Mutations in a minibinder against a ribosomal protein acetyltransferase

The target is [ribosomal protein bS18]-alanine N-acetyltransferase from Erysipelotrichales.

Target sequence: MLIRKMELEDIDAVVAMEHELFTSPWSKEDLVYEITKNTFSTILVLEIEKEIVGYIGMWNLGDQTQITTLGVAKKHQGHGYSKVLMNKCIEISSYLGYDNINLEVRVSNQRAINLYQSCGFKIVAVRKDYYQDTHEDAYLMIREMEEKSCH

Starting binder sequence: DDDVDGALISAFFRYKNNERYLNRFIRQLIRHGRENPGLRARLIELIRTGRPELKKIDPDLLRQLEELVQ

The two are predicted to dock like this:
């Protein structure tokens, strides 16, 4: 099991997972921008036996981390890989000395909300009509950096 | 700070067309612009050149952005 920065060779695998998992996936061009040009962005991949099974994207904004995406291929779900990726994000944010990690998640996405709560995130606000594709609300969830990991 | 300001401005041109991340990005841009006069000044200049691609933006965020750049 290896967690490492996403490289250009990973693009096709991550694009495929984005289309599998999200209604508004990142394009190949978006991912190239995030890993080659966006200096506040980091995308990590989880590699098992030379297969990319999941990824986490984050923005490191000087005082906080914002999680931008978290994906695990459907055939690899149910093995705790999302928590492995979340714990790595928490470790990086702790190393950077940031105040918190935050994210926004669809209110209907109970599975993701449960995961984030198990990682010490709490719902702190509702963003009404946040997602333009569905007009769904978002929860703003924040983890204060006094917690060290998920469990 | 100038490197962060440049990165945020450059990312604006990328995220203005990204429906999934536009609102997340604009919220961070507003927060940083409120605390960083240099970034705010660059945003004022940017907005004056027209931004029709922002019409998918959350209306409340658009209002906050307009208040920031007044």
């Amino acid at each position: 099991m290896l967690i490492r920065k996403m490289e250009l060779e990973d693009i096709d695998a991550v694009v495929a997972m984005e289309h599998e998992l999200f209604t508004s996936p990142w394009s190949k061009e978006d991912l190239v921008y995030e890993i080659t040009k966006n200096t506040f962005s980091t995308i990590l991949v989880l590699e098992i036996e030379k297969e990319i099974v999941g990824y986490i994207g984050m923005w490191n904004l000087g005082d906080q981390t914002q999680i931008t995406t978290l994906g695990v291929a459907k055939k690899h779900q149910g093995h705790g890989y999302s928590k492995v990726l979340m714990n790595k994000c928490i470790e990086i944010s702790s190393y950077l000395g940031y105040d918190n990690i935050n994210l926004e998640v669809r209110v209907s996405n109970q599975r993701a909300i449960n995961l984030y709560q198990s990682c010490g995130f709490k719902i702190v606000a509702v963003r009404k009509d946040y997602y333009q594709d569905t007009h769904e609300d978002a929860y703003l969830m924040i983890r204060e950096m006094e917690e060290k990991s998920c469990h | 700070d100038d490197d962060v300001d440049g990165a945020l401005i450059s990312a604006f041109f990328r995220y203005k067309n990204n429906e999934r991340y536009l609102n997340r990005f604009i919220r961070q841009l507003i927060r940083h612009g409120r605390e960083n006069p240099g970034l705010r000044a660059r945003l004022i200049e940017l907005i004056r050149t027209g931004r029709p691609e922002l019409k998918k933006i959350d209306p409340d965020l658009l209002r906050q952005l307009e208040e920031l750049v007044q």

All structures and outcomes here are computed, not measured, with each effect obtained by comparing the scores of predicted interfaces.

1. The first mutation is Phe25 to Ile, in the binder's second helix, where the phenylalanine rests against the target's Trp59. The mutant is superior to the starting design by the score and becomes the baseline. Isoleucine keeps the Trp59 contact, while the binder's Tyr15 gains packing on target Tyr33 and loses hydrogen bonds to Asn38 and Trp59. A compact aliphatic side chain may fit the indole better, although the contacts give no clear explanation.

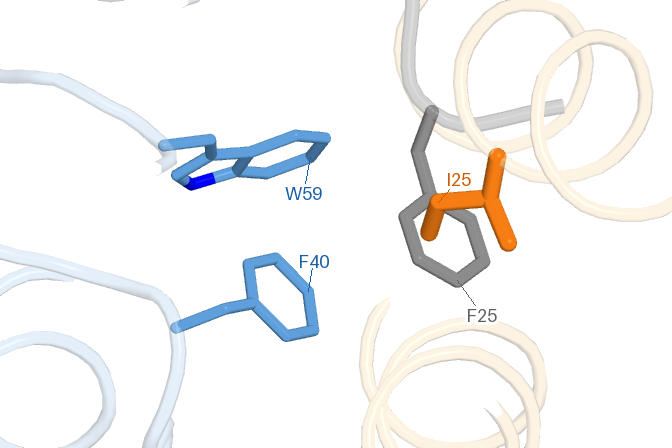
Phe25 to Ile near Phe40 and Trp59, with the old side chain in gray, the new one in orange and target residues in blue. Throughout, dashed lines are the polar contacts of just the one model drawn; the text goes by what most predictions agree on, which may be fewer bonds.

2. In the first helix, Val4, which touches the target's Leu61, is changed to Leu. Predicted binding is stronger, and the mutation is carried forward. Leucine reaches target Phe40 as well as Leu61, probably covering more of this hydrophobic patch. The binder's Arg24 also gains a hydrogen bond to the backbone of target Ile67.

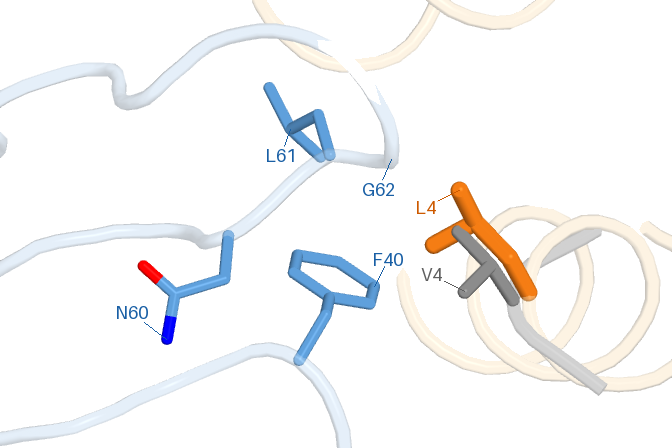
Val4 to Leu, with target residues Phe40, Asn60, Leu61 and Gly62.

3. This mutant combines Arg24 to Asn with Arg31 to Lys, both in the second helix. Arg24 lies against the target's Trp59 and Gln66, hydrogen-bonds to the Ile67 backbone and forms a salt bridge with Glu104; Arg31 pairs with Asp63 and touches Gln64. The combination is predicted to be neutral and is not kept. Asn24 retains Gln66 and finds a hydrogen bond to Tyr130, while Lys31 preserves the Asp63 pairing. Binder positions 24 and 27 both lose their salt bridges to Glu104, which suggests that these are dispensable or compensated.

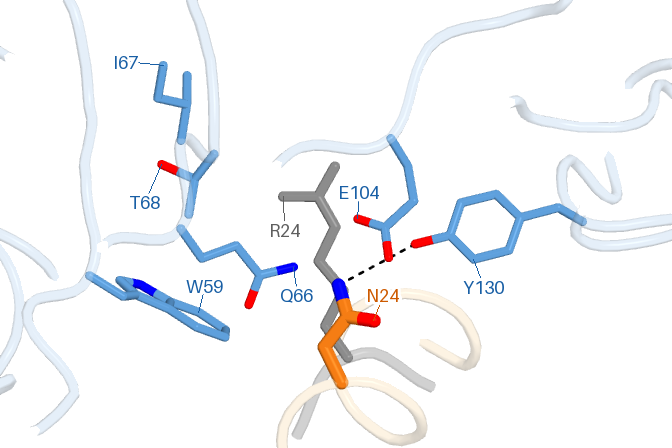
Arg24 to Asn, with target residues including Trp59, Gln66, Glu104 and Tyr130.

4. Ala11 to Leu is paired with His32 to Ala. In the first helix, Ala11 sits against the target's Phe40, whereas His32, in the second, only grazes Leu61. The mutant is far inferior by the score and is discarded. It cannot be placed on the target with confidence, so no new contacts can be read. Leucine may be too large for the space beside Phe40, but the loss of histidine could also be responsible.

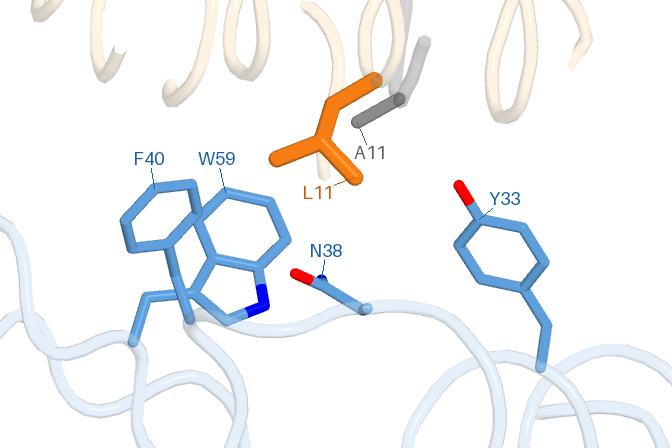
Ala11 to Leu, with target residues Tyr33, Asn38, Phe40 and Trp59.

5. Ala41, a third-helix residue with no stable contact to the target, is changed to Gly. Predicted binding is essentially unchanged, and the baseline stands. Glycine makes no stable contact either, as expected away from the interface. A hydrogen bond from binder Gln28 to target Gln64 disappears at no evident cost.

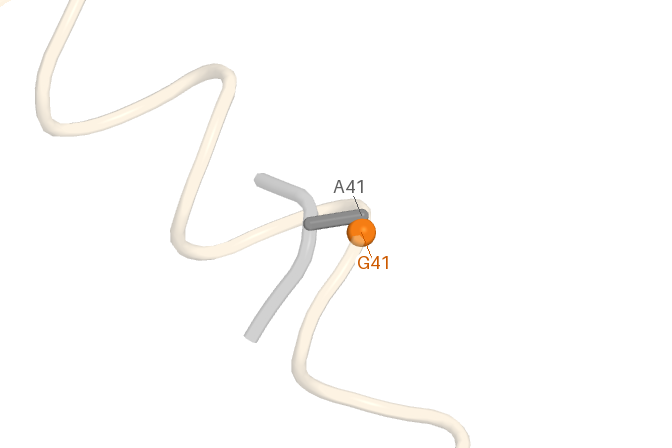
Ala41 to Gly, with no target residue near enough to be drawn.

6. Arg27 to Ile alters a second-helix residue that forms a salt bridge with the target's Glu104 and lies against Arg127, despite their like charges. The mutation is predicted to be deleterious and is dropped. Isoleucine scarcely reaches either partner, and binder Arg24 loses its bond to the Ile67 backbone. Since mutant 3 tolerates losing both that bond and the salt bridge, the missing packing of a long side chain on Arg127 is the likelier cause.

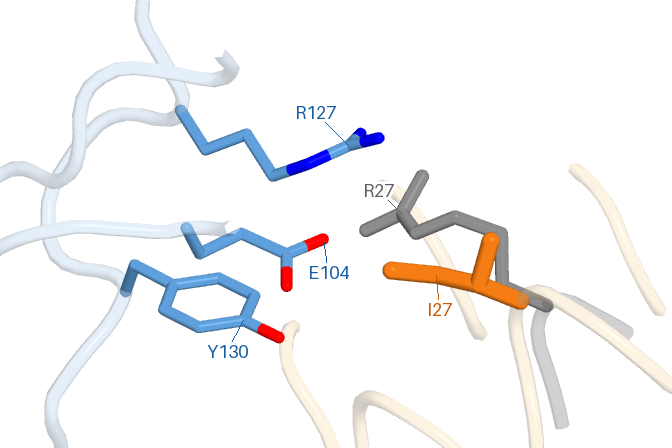
Arg27 to Ile, with target residues Glu104, Arg127 and Tyr130.

7. Arg14 to Ile, in the first helix, is combined with Asn18 to Ser, in the following loop. Arg14 hydrogen-bonds to the backbone of the target's Glu29, pairs with Asp30 and rests on Tyr33, while Asn18 only brushes Asp30. Predicted binding is weaker, so neither mutation is retained. Ile14 keeps only Tyr33, and Ser18 has no lasting contact, although binder Arg20 gains packing on target Trp26. Withdrawing both side chains from Asp30 may be the cost, but their effects cannot be separated.

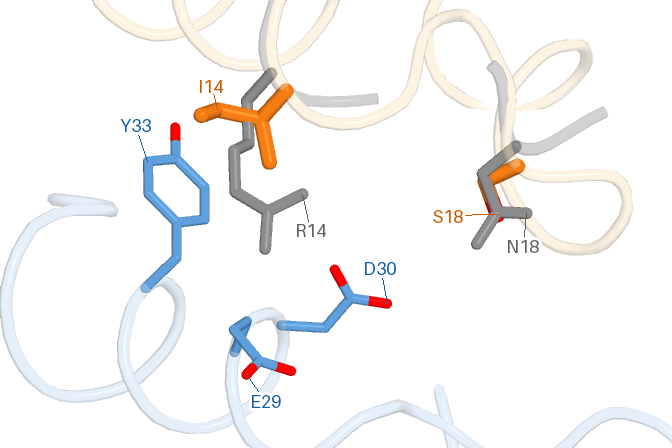
Arg14 to Ile and Asn18 to Ser, with target residues Glu29, Asp30 and Tyr33.

8. Leu8, which meets the target's Phe40 from the first helix, is replaced by Phe. By the score this mutant is far inferior, and it is set aside. The new ring touches both Phe40 and Leu61, and binder Gln28 loses its hydrogen bond to target Gln64, a loss tolerated in mutant 5. The added contact does not explain the result; plausibly, a rigid ring crowds a site that flexible leucine already fills.

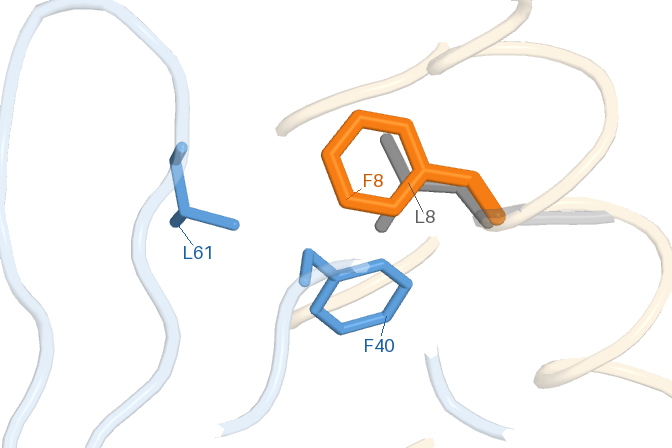
Leu8 to Phe, with target residues Phe40 and Leu61.

9. The mutations here are Ala7 to Met and His32 to Thr. Ala7 is another first-helix residue against the target's Phe40, and His32 lightly touches Leu61. Together they are predicted to be strongly deleterious, and the baseline is unchanged. Met7 extends to Asn38 while keeping Phe40, and Thr32 makes no stable contact. Extra bulk near Phe40 would be consistent with mutants 4 and 8, but mutant 4 also replaces His32, so a role for the histidine remains possible.

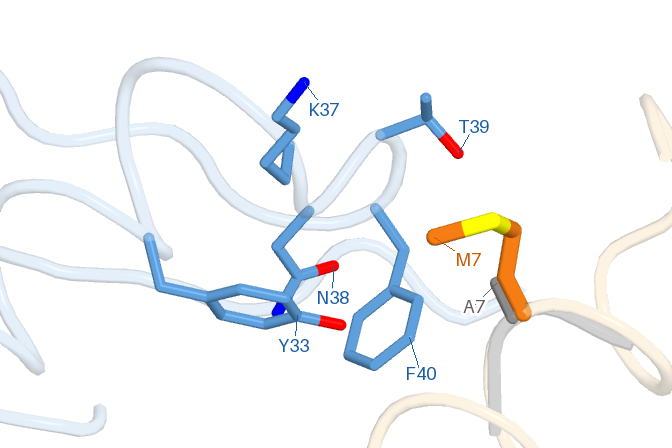
Ala7 to Met, with target residues including Tyr33, Asn38 and Phe40.

10. Arg14 to Val is made together with Tyr21 to Ala. Arg14 engages the target's Glu29 backbone, Asp30 and Tyr33, while Tyr21, in the second helix, hydrogen-bonds to Trp26 and packs against Trp26 and Trp59. Predicted binding is stronger, and this double mutant becomes the baseline. Val14 keeps only Tyr33 and Ala21 only Trp59. Binder Tyr15 regains its hydrogen bond to target Asn38, while Arg24 and Gln28 lose theirs to Ile67 and Gln64. Smaller side chains may let the binder settle more comfortably, though neither mutation can be credited alone. The result also suggests that losing the Arg14 salt bridge does not by itself explain mutant 7.

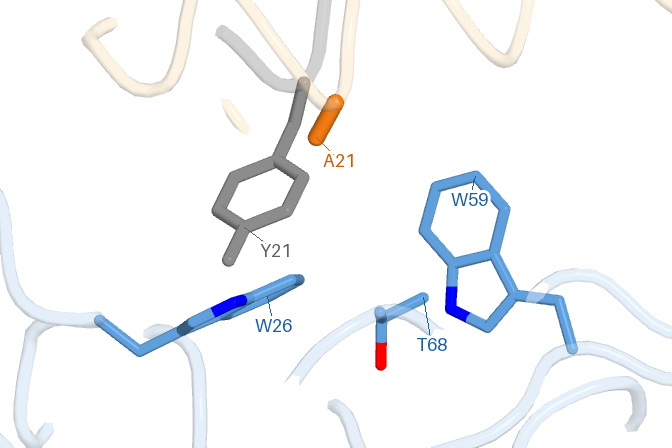
Tyr21 to Ala, with target residues Trp26, Trp59 and Thr68.

11. At the start of the second helix, Glu19 lies against the target's Gln132 and is changed to Thr. The mutation is predicted to be neutral and is not adopted. Threonine makes the same contact, so the negative charge appears unnecessary here.

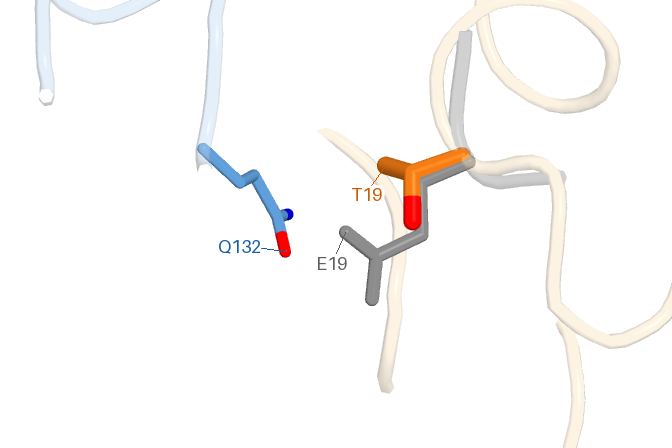
Glu19 to Thr, with target residue Gln132.

12. Asn18 to Thr accompanies Arg20 to Val. In the current baseline, Asn18 hydrogen-bonds to the target's Asp30, while Arg20, in the second helix, bonds to the Ser24 backbone and lies along Tyr130 and Tyr131. The mutant is inferior by the score and is not kept. Thr18 preserves the Asp30 bond and adds packing on Trp26, and binder Ala11 gains contact with Tyr33. Val20 still touches both tyrosines but has no side-chain donor for Ser24, a plausible cause that this pairing does not isolate.

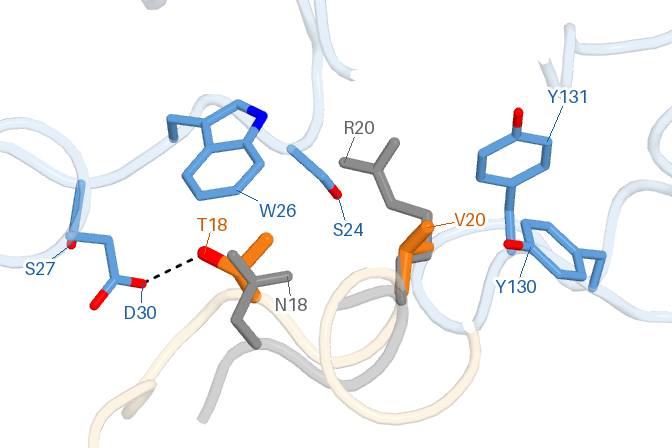
Arg20 to Val and Asn18 to Thr, with target residues including Ser24, Trp26, Asp30, Tyr130 and Tyr131.

13. Asn18, the loop residue bonded to the target's Asp30, is now changed on its own, to Lys. Predicted binding is much weaker, and asparagine stays. Although lysine could pair with aspartate, it instead bonds to the Ser24 backbone and lies on Trp26. Binder Ala11 gains Tyr33, but Tyr15 loses its packing on Glu34 and Ala21 leaves Trp59. The long side chain seems to unsettle the neighbouring interface as well as giving up Asp30.

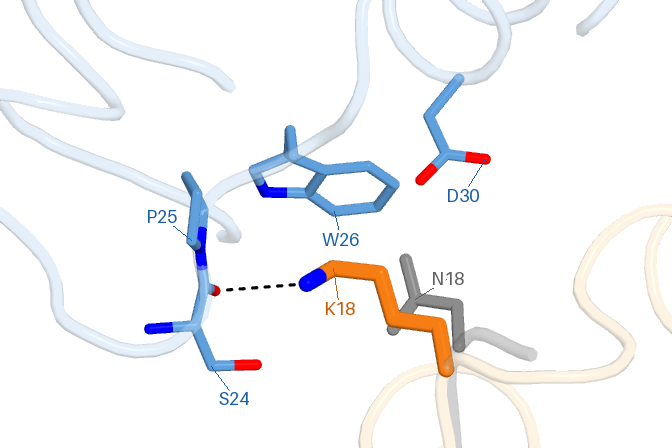
Asn18 to Lys, with target residues Ser24, Pro25, Trp26 and Asp30.

14. Ala41 to Gly is tested on the newer baseline, where this third-helix alanine still has no stable target contact. The mutant is again comparable by the score and is not retained. Glycine remains out of contact, and this time the bond from binder Gln28 to target Gln64 appears, further evidence that it matters little.

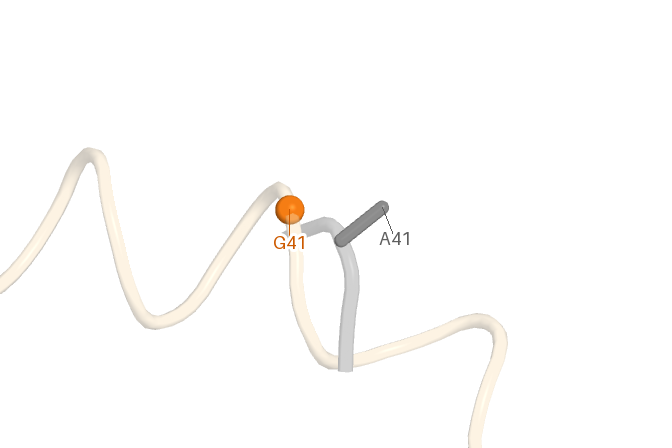
Ala41 to Gly, with no target residue close enough to appear.

15. Ala21, which faces the target's Trp59, is changed to Ser. The mutation is predicted to be neutral, leaving the baseline in place. Serine keeps the Trp59 contact without forming a hydrogen bond to the target, while binder Ala11 gains Tyr33 and Gln28 bonds to Gln64. The site apparently accepts a small side chain with or without a hydroxyl.

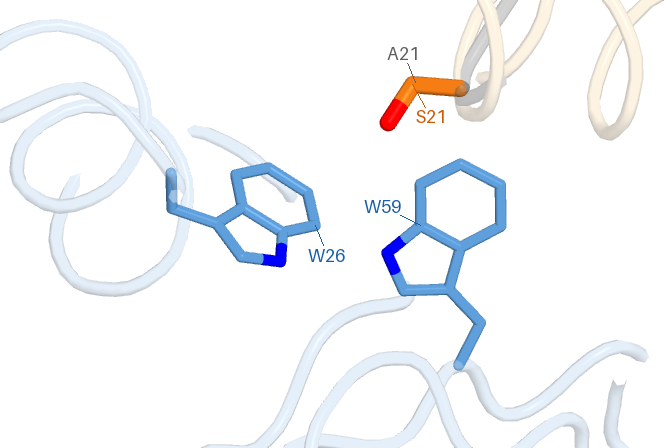
Ala21 to Ser, with target residues Trp26 and Trp59.

16. Arg24 to Lys replaces a residue that lies on the target's Trp59 and pairs with Glu104. Predicted binding stays about the same, and arginine is retained. Lysine reproduces both interactions, as its aliphatic stem and positive tip allow. Together with mutant 3, this suggests a tolerant position.

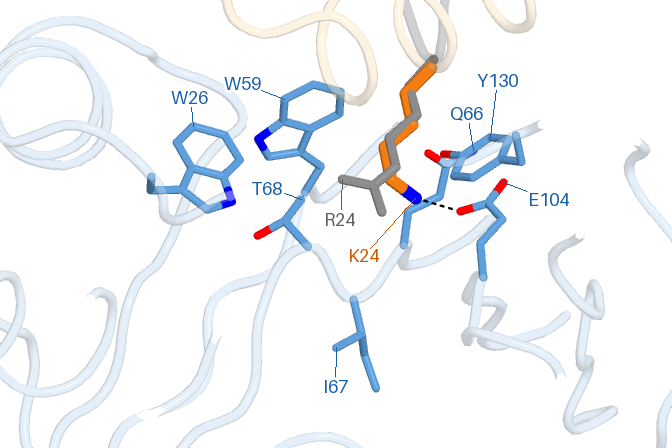
Arg24 to Lys, with target residues including Trp59, Gln66, Glu104 and Tyr130.

17. Tyr15, in the loop after the first helix, is changed to Asn. The tyrosine packs against the target's Trp26, Asp30, Tyr33 and Glu34 and hydrogen-bonds to Glu34 and Asn38. The mutation is predicted to be strongly deleterious and is discarded. Asparagine only grazes Tyr33, and binder Ala21 loses Trp59. The short amide probably can neither fill the ring's space nor reach its polar partners.

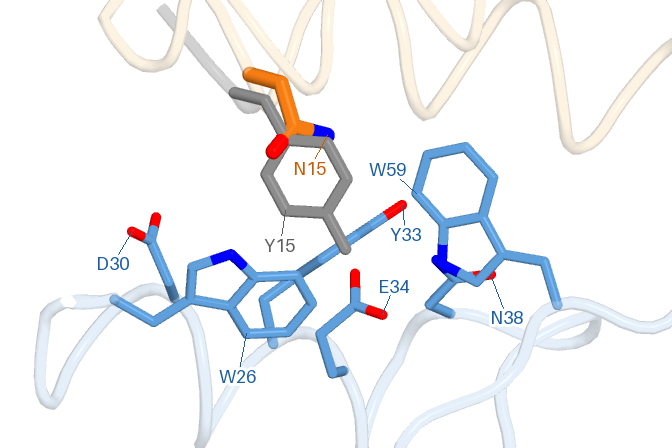
Tyr15 to Asn, with target residues Trp26, Asp30, Tyr33, Glu34, Asn38 and Trp59.

The best design overall is mutant 10, which carries Val4 to Leu, Arg14 to Val, Tyr21 to Ala and Phe25 to Ile. It is far superior to the starting design by the score, and its interface is predicted with confidence.

Final binder sequence: DDDLDGALISAFFVYKNNERALNRIIRQLIRHGRENPGLRARLIELIRTGRPELKKIDPDLLRQLEELVQ

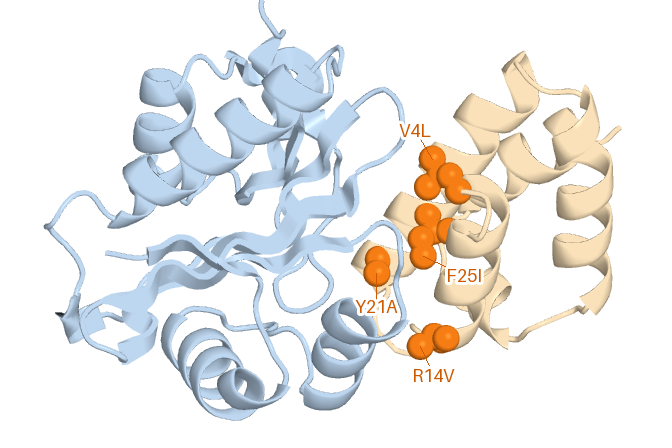
The whole final complex, with the target in pale blue, the binder in pale orange and the side chains that differ from the start as orange spheres.

The predictions favor a binder that covers the target's exposed aromatic residues with modest aliphatic side chains. Against target Phe40 and Leu61, this means leucine at binder position 4, with Leu8 and the small Ala7 and Ala11 completing the patch. Against target Trp59, isoleucine is preferred to phenylalanine at binder position 25, and alanine or serine serves at 21. Valine suffices at binder position 14, on target Tyr33.

The aromatic side chain to keep is binder Tyr15, which combines broad packing with hydrogen bonds to target Glu34 and Asn38. Nearby, the predictions favor a short hydrogen-bonding residue such as Asn18 facing target Asp30 and, less certainly, Arg20 reaching the target's Ser24 backbone. Binder position 27 appears to need a long side chain such as arginine against target Arg127, whereas positions 19, 24, 31 and 41 tolerate the substitutions tried.

The changes to avoid are phenylalanine at binder position 8, asparagine at 15, lysine at 18 and isoleucine at 27. Enlarging Ala7 or Ala11 and replacing His32 are also suspect, though tested only in combination. Throughout, the predictions appear to reward side chains that fit their sites more than they reward additional contacts or salt bridges.